Interviewer: The target is an IS1 family transposase from Bacillota: MGETMEIPKKCPFCGSDVVFTSNKELYGKEYGNGKCYLCRKCKASVGTHNGTTRPLGIMANREMKILKKACHDLFDVTWKTKMLNRNEAYRRLAILLGIKQQDCHFGHFSTEMLLKAMAILSQPNWYRTGVVI

The starting nanobody is: EVQLVESGGGLVQPGGSLRLSCAASGYISSNDVMGWYRQAPGKGREFVAAILPGGRTIYADSVKGRFTISRDNSKNTVYLQMNSLRAEDTAVYYCAALRPGPGRGDYWGQGTQVTVSS

A model of the two together, with the target as the first chain:
Amino acid sequence: MGETMEIPKKCPFCGSDVVFTSNKELYGKEYGNGKCYLCRKCKASVGTHNGTTRPLGIMANREMKILKKACHDLFDVTWKTKMLNRNEAYRRLAILLGIKQQDCHFGHFSTEMLLKAMAILSQPNWYRTGVVI
Amino acid sequence: EVQLVESGGGLVQPGGSLRLSCAASGYISSNDVMGWYRQAPGKGREFVAAILPGGRTIYADSVKGRFTISRDNSKNTVYLQMNSLRAEDTAVYYCAALRPGPGRGDYWGQGTQVTVSS
Repeated sequence: MGETMEIPKKCPFCGSDVVFTSNKELYGKEYGNGKCYLCRKCKASVGTHNGTTRPLGIMANREMKILKKACHDLFDVTWKTKMLNRNEAYRRLAILLGIKQQDCHFGHFSTEMLLKAMAILSQPNWYRTGVVI
Repeated sequence: EVQLVESGGGLVQPGGSLRLSCAASGYISSNDVMGWYRQAPGKGREFVAAILPGGRTIYADSVKGRFTISRDNSKNTVYLQMNSLRAEDTAVYYCAALRPGPGRGDYWGQGTQVTVSS
């Protein structure tokens, strides 16, 4: 079944207990599958795979969530508009980041990796440079 | 090889201001992310601020509205303006150059001490 993220028990930012709860607690309104792992002290959180308790990635604070959304938005424009399939776009991004394609998931990225990904994805035609590696 | 050298740290009273500088002694690509991290005694290193290619800035929630990162490419220097300083801002502050790409390591400075104390 491949790799799965461990269920977070302690907040990686402040050390407080992590609870499994409704994401309405964080956003005021239910989103997605409606469940998340949440640190109530610092508001770091991560959602779950639909119909499961498996985390989608690592706990993210506000700046990481902003970066993840921006990365996804820029990445999705590329493969949806450039006649490039999604798997190939991930392969090229992974090459540019210097990581294995199987590890190229924004939900698993540290703040440092998210910042590096943003730097790449913000450049026009970034996907063309990855072809020759 | 690039060396990053921080300066501008010191002792300051709560509510005061400091401006940190980070001078790079070599080429920093326009594609590199420049940032500031900090580490208080007994704690892990925490993200403070970053400036991306093109000038977009990102801040940790704990410093947003009080700290401003800026970059002067002609001087190969990054700044962190810190206003409304609090005791919890006491830490060693590190400049970082985060470099995308295979085989490229990140560069870190040696750090500069900021102490906020009455």

Designer: All structures and binding outcomes here are computed predictions, not measurements.

Interviewer: Does V33A/L52F/P100L/P102V leave the target bound more firmly than the starting design does?

Designer: No, far less firmly, by prediction. The binder's smaller A33 loses target L115, although F52 reaches it. Replacing the CDR3 prolines probably loosens that loop, and binder G101 loses its backbone hydrogen bond to target L96. No single change can be blamed, and none is kept.

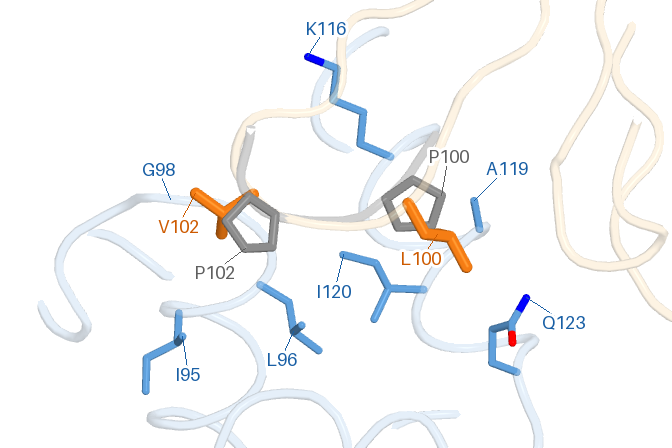
P100L and P102V near target I95, G98 and I120, with the old binder laid onto the new pose, old side chains gray, new ones orange and target residues blue. The close-ups each come from a single predicted structure, whose polar contacts are dashed; a bond that most other predictions lack is treated as absent in the text.

Interviewer: Is R99Q bad news for binding?

Designer: No, the prediction is good news, and this variant becomes the current lead. Either side chain at this CDR3 position only grazes target K116. Removing a positive charge near a lysine could ease repulsion, but the contacts show no difference to explain the gain.

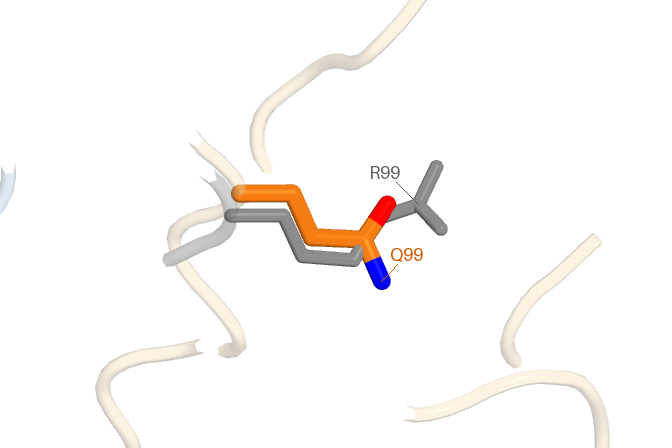
R99Q, with no target residue close enough to be drawn.

Interviewer: Is binding preserved, improved or reduced following N31K/L52F/P53I/P100R?

Designer: Predicted binding is reduced, so the current lead stays. In the binder, K31 loses asparagine's hydrogen bond to target Q123, I53 leaves target A119, and R100 keeps target I120 but loses K116, perhaps through charge repulsion. F52 covers more of the target's helix than leucine does, without rescuing the combination.

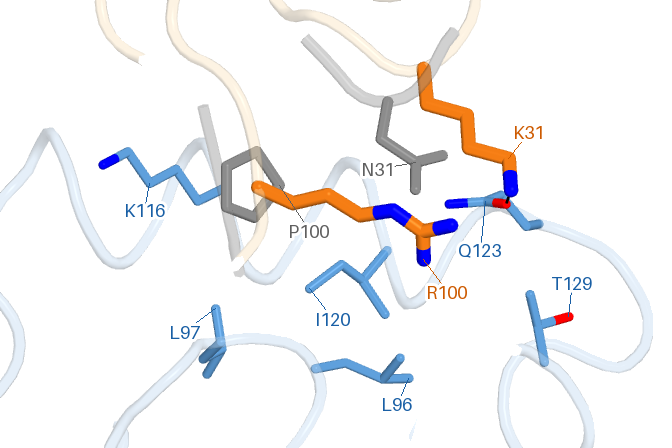
P100R and N31K near target K116, I120 and Q123.

Interviewer: Would S30R/M34L/G54N/I58F hurt how the binder sticks?

Designer: No, it is predicted to help, and these changes join R99Q in the current lead. In CDR2, the larger aromatic F58 keeps target L67 and L115 and adds I66, plausibly filling that hydrophobic patch better. In CDR1, S30 only brushes target Q123, whereas R30 hydrogen-bonds to it through backbone and side chain. Binder L34 makes no lasting contact, N54 skims target S122, and the unchanged P100 gains target L97. The credit belongs to the group.

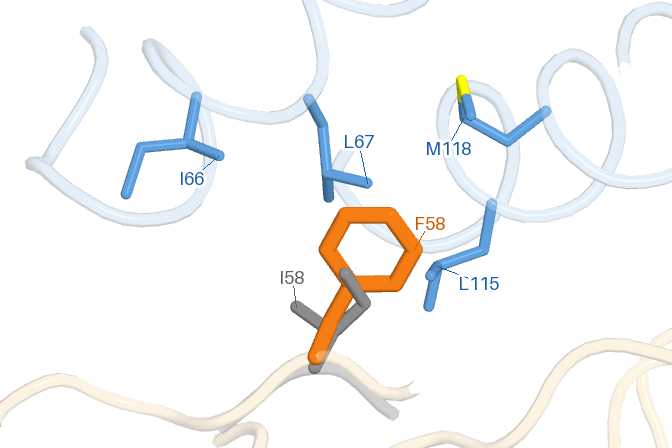
I58F near target I66, L67, L115 and M118.

Interviewer: How does binding shift, if at all, with Y59Q?

Designer: It doesn't shift appreciably in the prediction, and the change is not kept. Tyrosine and glutamine at this CDR2 position both just graze target E63. Binder R30 also loses its side-chain hydrogen bond to target Q123, at no evident cost.

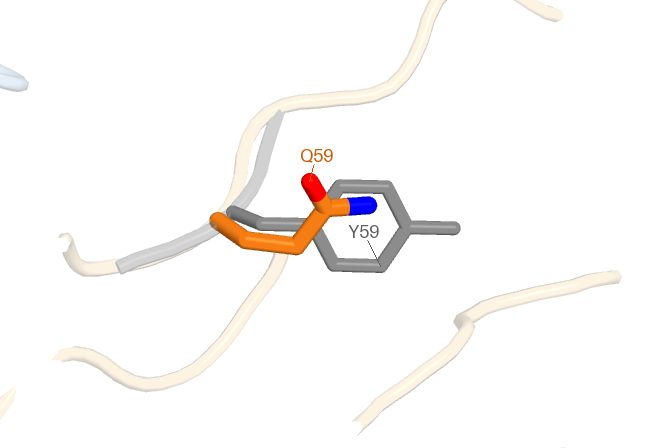
Y59Q, with no target residue near enough to be shown.

Interviewer: What is the net effect of R30G?

Designer: No net effect is predicted, so the current lead keeps R30. Glycine gives up the side-chain hydrogen bond and packing against target Q123 but retains the backbone bond. That suggests the arginine side chain contributes little to the earlier gain.

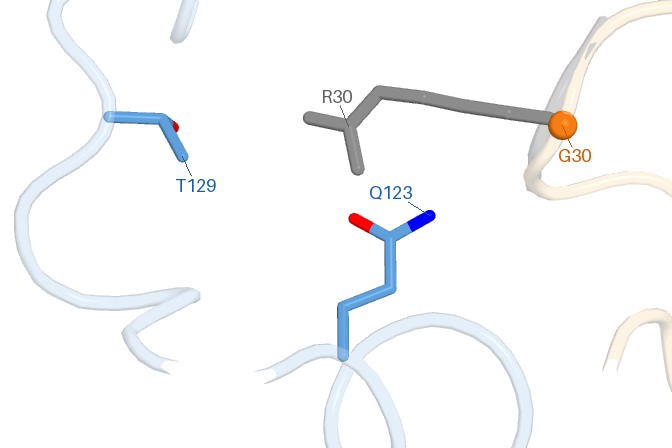
R30G near target Q123 and T129.

Interviewer: I'm curious whether R30K/N31Y/Y59R/P100M holds the target more firmly than the current lead does.

Designer: No, less firmly, as modelled. Binder K30 keeps the backbone bond to target Q123, Y31 rests against that residue, and R59 stays peripheral. In CDR3, M100 loses target L97, as does the backbone of G101, while binder P53 leaves target A119. Proline's ring may hold CDR3 in a shape that flexible methionine cannot, though this variant doesn't isolate that.

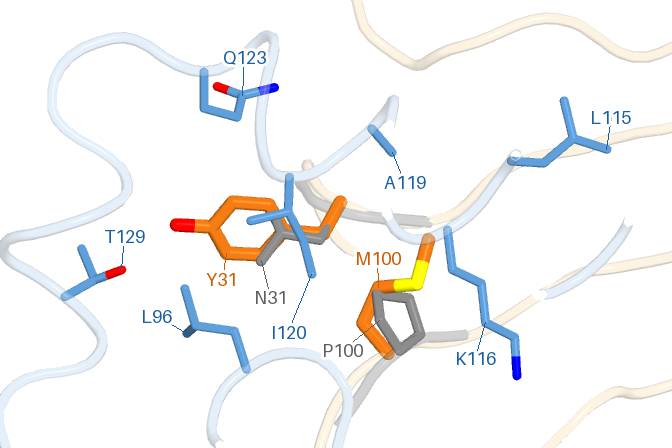
P100M and N31Y near target K116, I120 and Q123.

Interviewer: Is P53E/P100Q/G101K/P102K bad news for the binder?

Designer: Yes, very bad news for predicted binding. Binder E53 loses target A119, Q100 retains only target I120, and K101 loses the backbone bonds to target L96 and L97, although K102 still meets target G98. Long polar side chains seem a poor substitute for compact proline and glycine against this largely nonpolar surface.

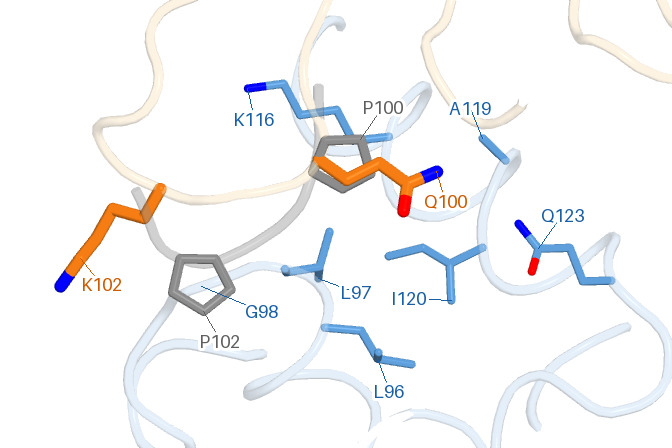
P100Q and P102K near target L97, G98, K116 and I120.

Interviewer: Does V33I/Y59F/L98N/G101P preserve, improve or reduce binding?

Designer: It sharply reduces predicted binding. No reliable bound arrangement emerges, so the new contacts are unknown. In the current lead, V33 and L98 both lie against target L115, and G101 bonds to the target's backbone. Asparagine is less hydrophobic than leucine, and proline lacks a backbone NH, so either could plausibly disrupt that fit.

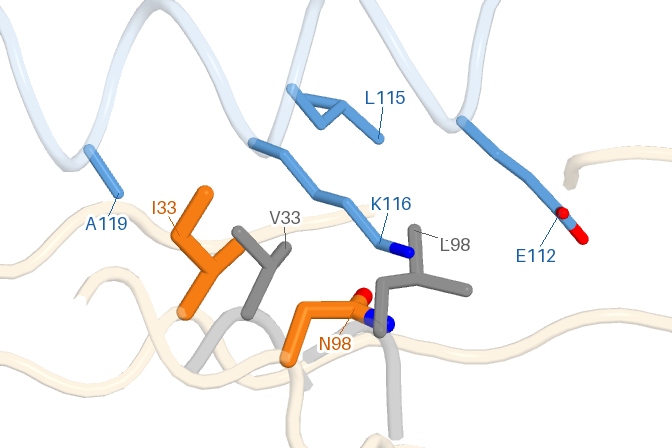
V33I and L98N with target E112, L115, K116 and A119.

Interviewer: Would L98Q alone hurt the binder's grip?

Designer: Yes, it is predicted to hurt badly. In CDR3, L98 sits against target E112, L115 and K116. Glutamine keeps the charged neighbours but loses L115, and the hydrogen bonds from binder Y37 to target E112 and from the R30 side chain to target Q123 disappear. As a lone change, this is good evidence that position 98 needs hydrophobic packing despite the charges around it.

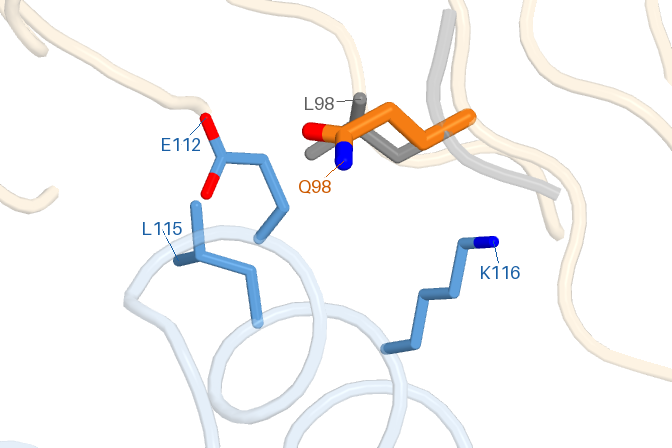
L98Q near target E112, L115 and K116.

Interviewer: Could you tell me how binding shifts with L98D/P100S/G105S/D106I?

Designer: It shifts far downward in the prediction, and the binder's placement is too uncertain to read contacts. These CDR3 changes put a charge where L98 meets target L115, replace the proline lying on target L97 and I120, and remove the acid that pairs with target K116. Any of those could matter, while binder G105 has no stable contact to lose.

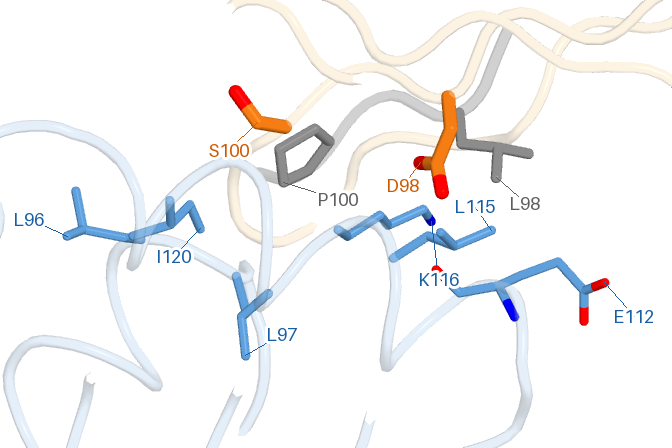
L98D and P100S laid onto the earlier design's pose, near target L97, L115, K116 and I120.

Interviewer: What is the net effect of altering the current lead with R30T/V33M/G101W/P102A?

Designer: A large net loss in computed binding. Binder W101 spreads across target L96, I120, Q123 and T129 but gives up glycine's backbone bonds, with A102 now bonding to L96. Binder T30 leaves target Q123, and although M33 keeps target L115, binder L98 loses it. The added bulk may displace existing packing, so a well-connected new side chain need not mean a better fit.

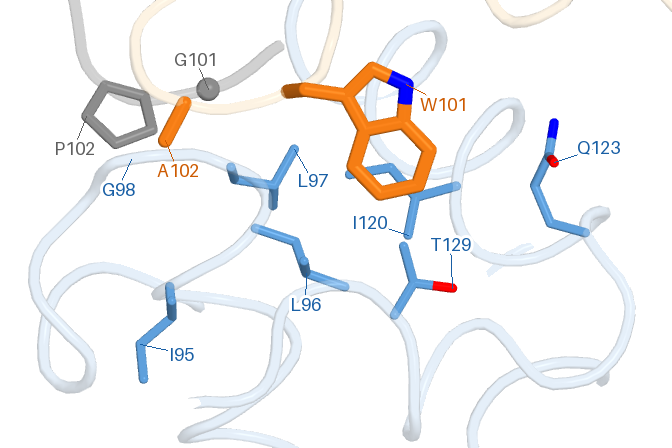
G101W and P102A near target L96, I120, Q123 and T129.

Interviewer: Does R56D leave the target more firmly bound?

Designer: No, about as firmly, by prediction, and the current lead stands. In CDR2, R56 only skims target A70 and M118, and aspartate makes no lasting contact. Reversing the charge probably matters little at this edge of the interface.

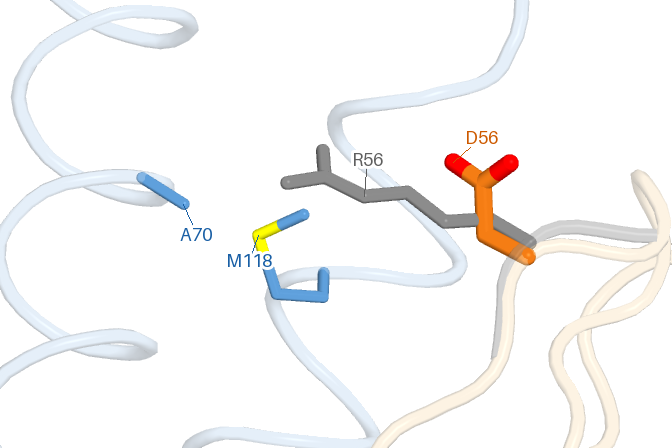
R56D near target A70 and M118.

Interviewer: Is R56E/Y59R/G101E/D106I bad news for binding?

Designer: Yes, predicted binding falls, and the binder sits differently. Its E101 loses the backbone bonds to target L96 and L97, while I106 trades the salt bridge with target K116 for contact with M118. Binder positions 56 and 59 remain marginal and tolerate other single changes, making the CDR3 changes the likelier cause.

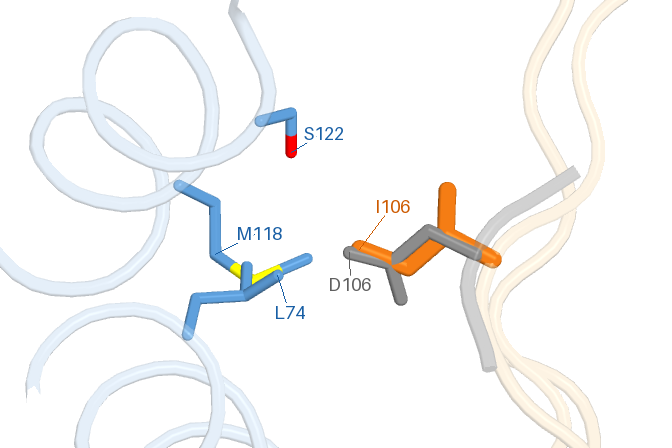
D106I near target L74, M118 and S122, with the old binder laid onto the new pose.

Interviewer: Following R56H, is binding preserved, improved or reduced?

Designer: Preserved, as modelled, and the change is not carried forward. Histidine drops arginine's faint contact with target A70 and M118, again suggesting that this position contributes little. Binder D61 comes near the like-charged target E63 without an apparent penalty.

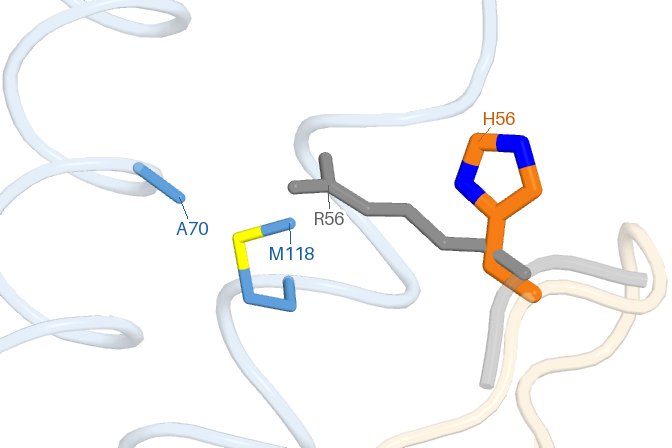
R56H near target A70 and M118.

Interviewer: Would R30G/V33T/R56L/G101A hurt how the binder sticks?

Designer: Yes, it is expected to hurt greatly. Binder T33 is about valine's size but more polar, and only brushes target L115. Binder A101 loses the backbone bonds to target L96 and L97, perhaps because the loop needs glycine's conformational freedom. G30 and L56 make no stable contact with the target. Since R30G alone is tolerated, as are other changes at 56, suspicion falls on V33T and G101A.

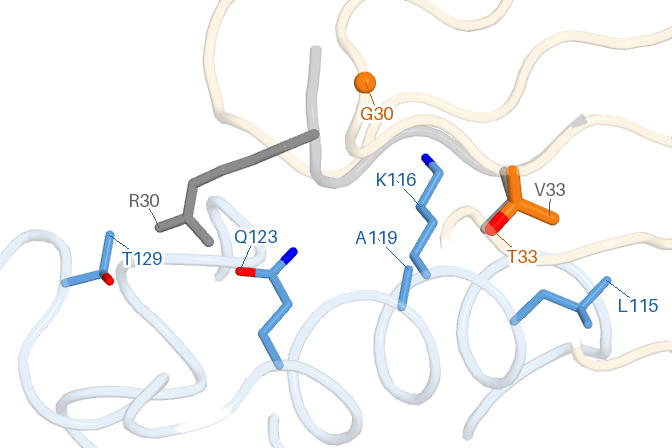
V33T and R30G near target L115, A119 and Q123.

Interviewer: How does binding shift, if at all, with Q99R?

Designer: No real shift is predicted, so Q99 stays. The restored arginine grazes target K116 just as glutamine does. Glutamine's earlier advantage doesn't show in this background, which cautions against a simple charge-repulsion explanation.

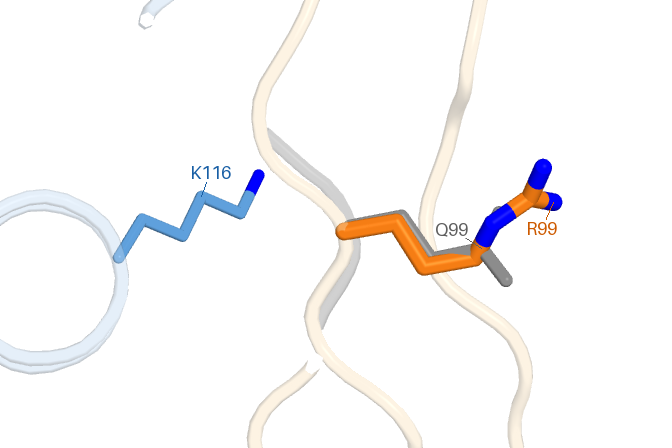
Q99R near target K116.

Interviewer: Which design is best overall?

Designer: The one carrying S30R/M34L/G54N/I58F/R99Q. It is predicted to bind far better than the starting design, with a confidently modelled interface.

Its sequence is: EVQLVESGGGLVQPGGSLRLSCAASGYISRNDVLGWYRQAPGKGREFVAAILPNGRTFYADSVKGRFTISRDNSKNTVYLQMNSLRAEDTAVYYCAALQPGPGRGDYWGQGTQVTVSS

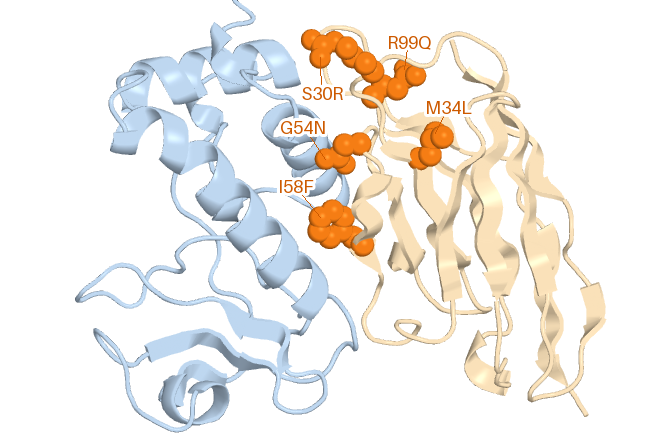
The whole final complex, with the target pale blue, the binder pale orange and side chains that differ from the start as orange spheres.

Interviewer: What does this target want from a binder?

Designer: The predictions favor hydrophobic cover around target L115, supplied by binder V33, F47, A50, F58 and L98. The evidence is clearest for leucine at 98. Aromatic F58 extends the cover to target I66 and L67, though its benefit is never isolated, and binder L52 and P53 continue it over target M118 and A119.

They also favor keeping P100, G101 and P102, which lay CDR3 along target L96 to G98 with backbone hydrogen bonds. Every variant altering that stretch fares worse, though always with several changes at once. Around this core, binder D106 and D61 form salt bridges with target K116 and R62, and Y37 hydrogen-bonds to target E112, but none of these is changed alone.

Binder positions 30, 56, 59 and 99 appear more forgiving. The things to avoid are a polar residue at 98 and, less certainly, any side chain at 101, replacements for V33 or the interface prolines, and loss of the acid at 106.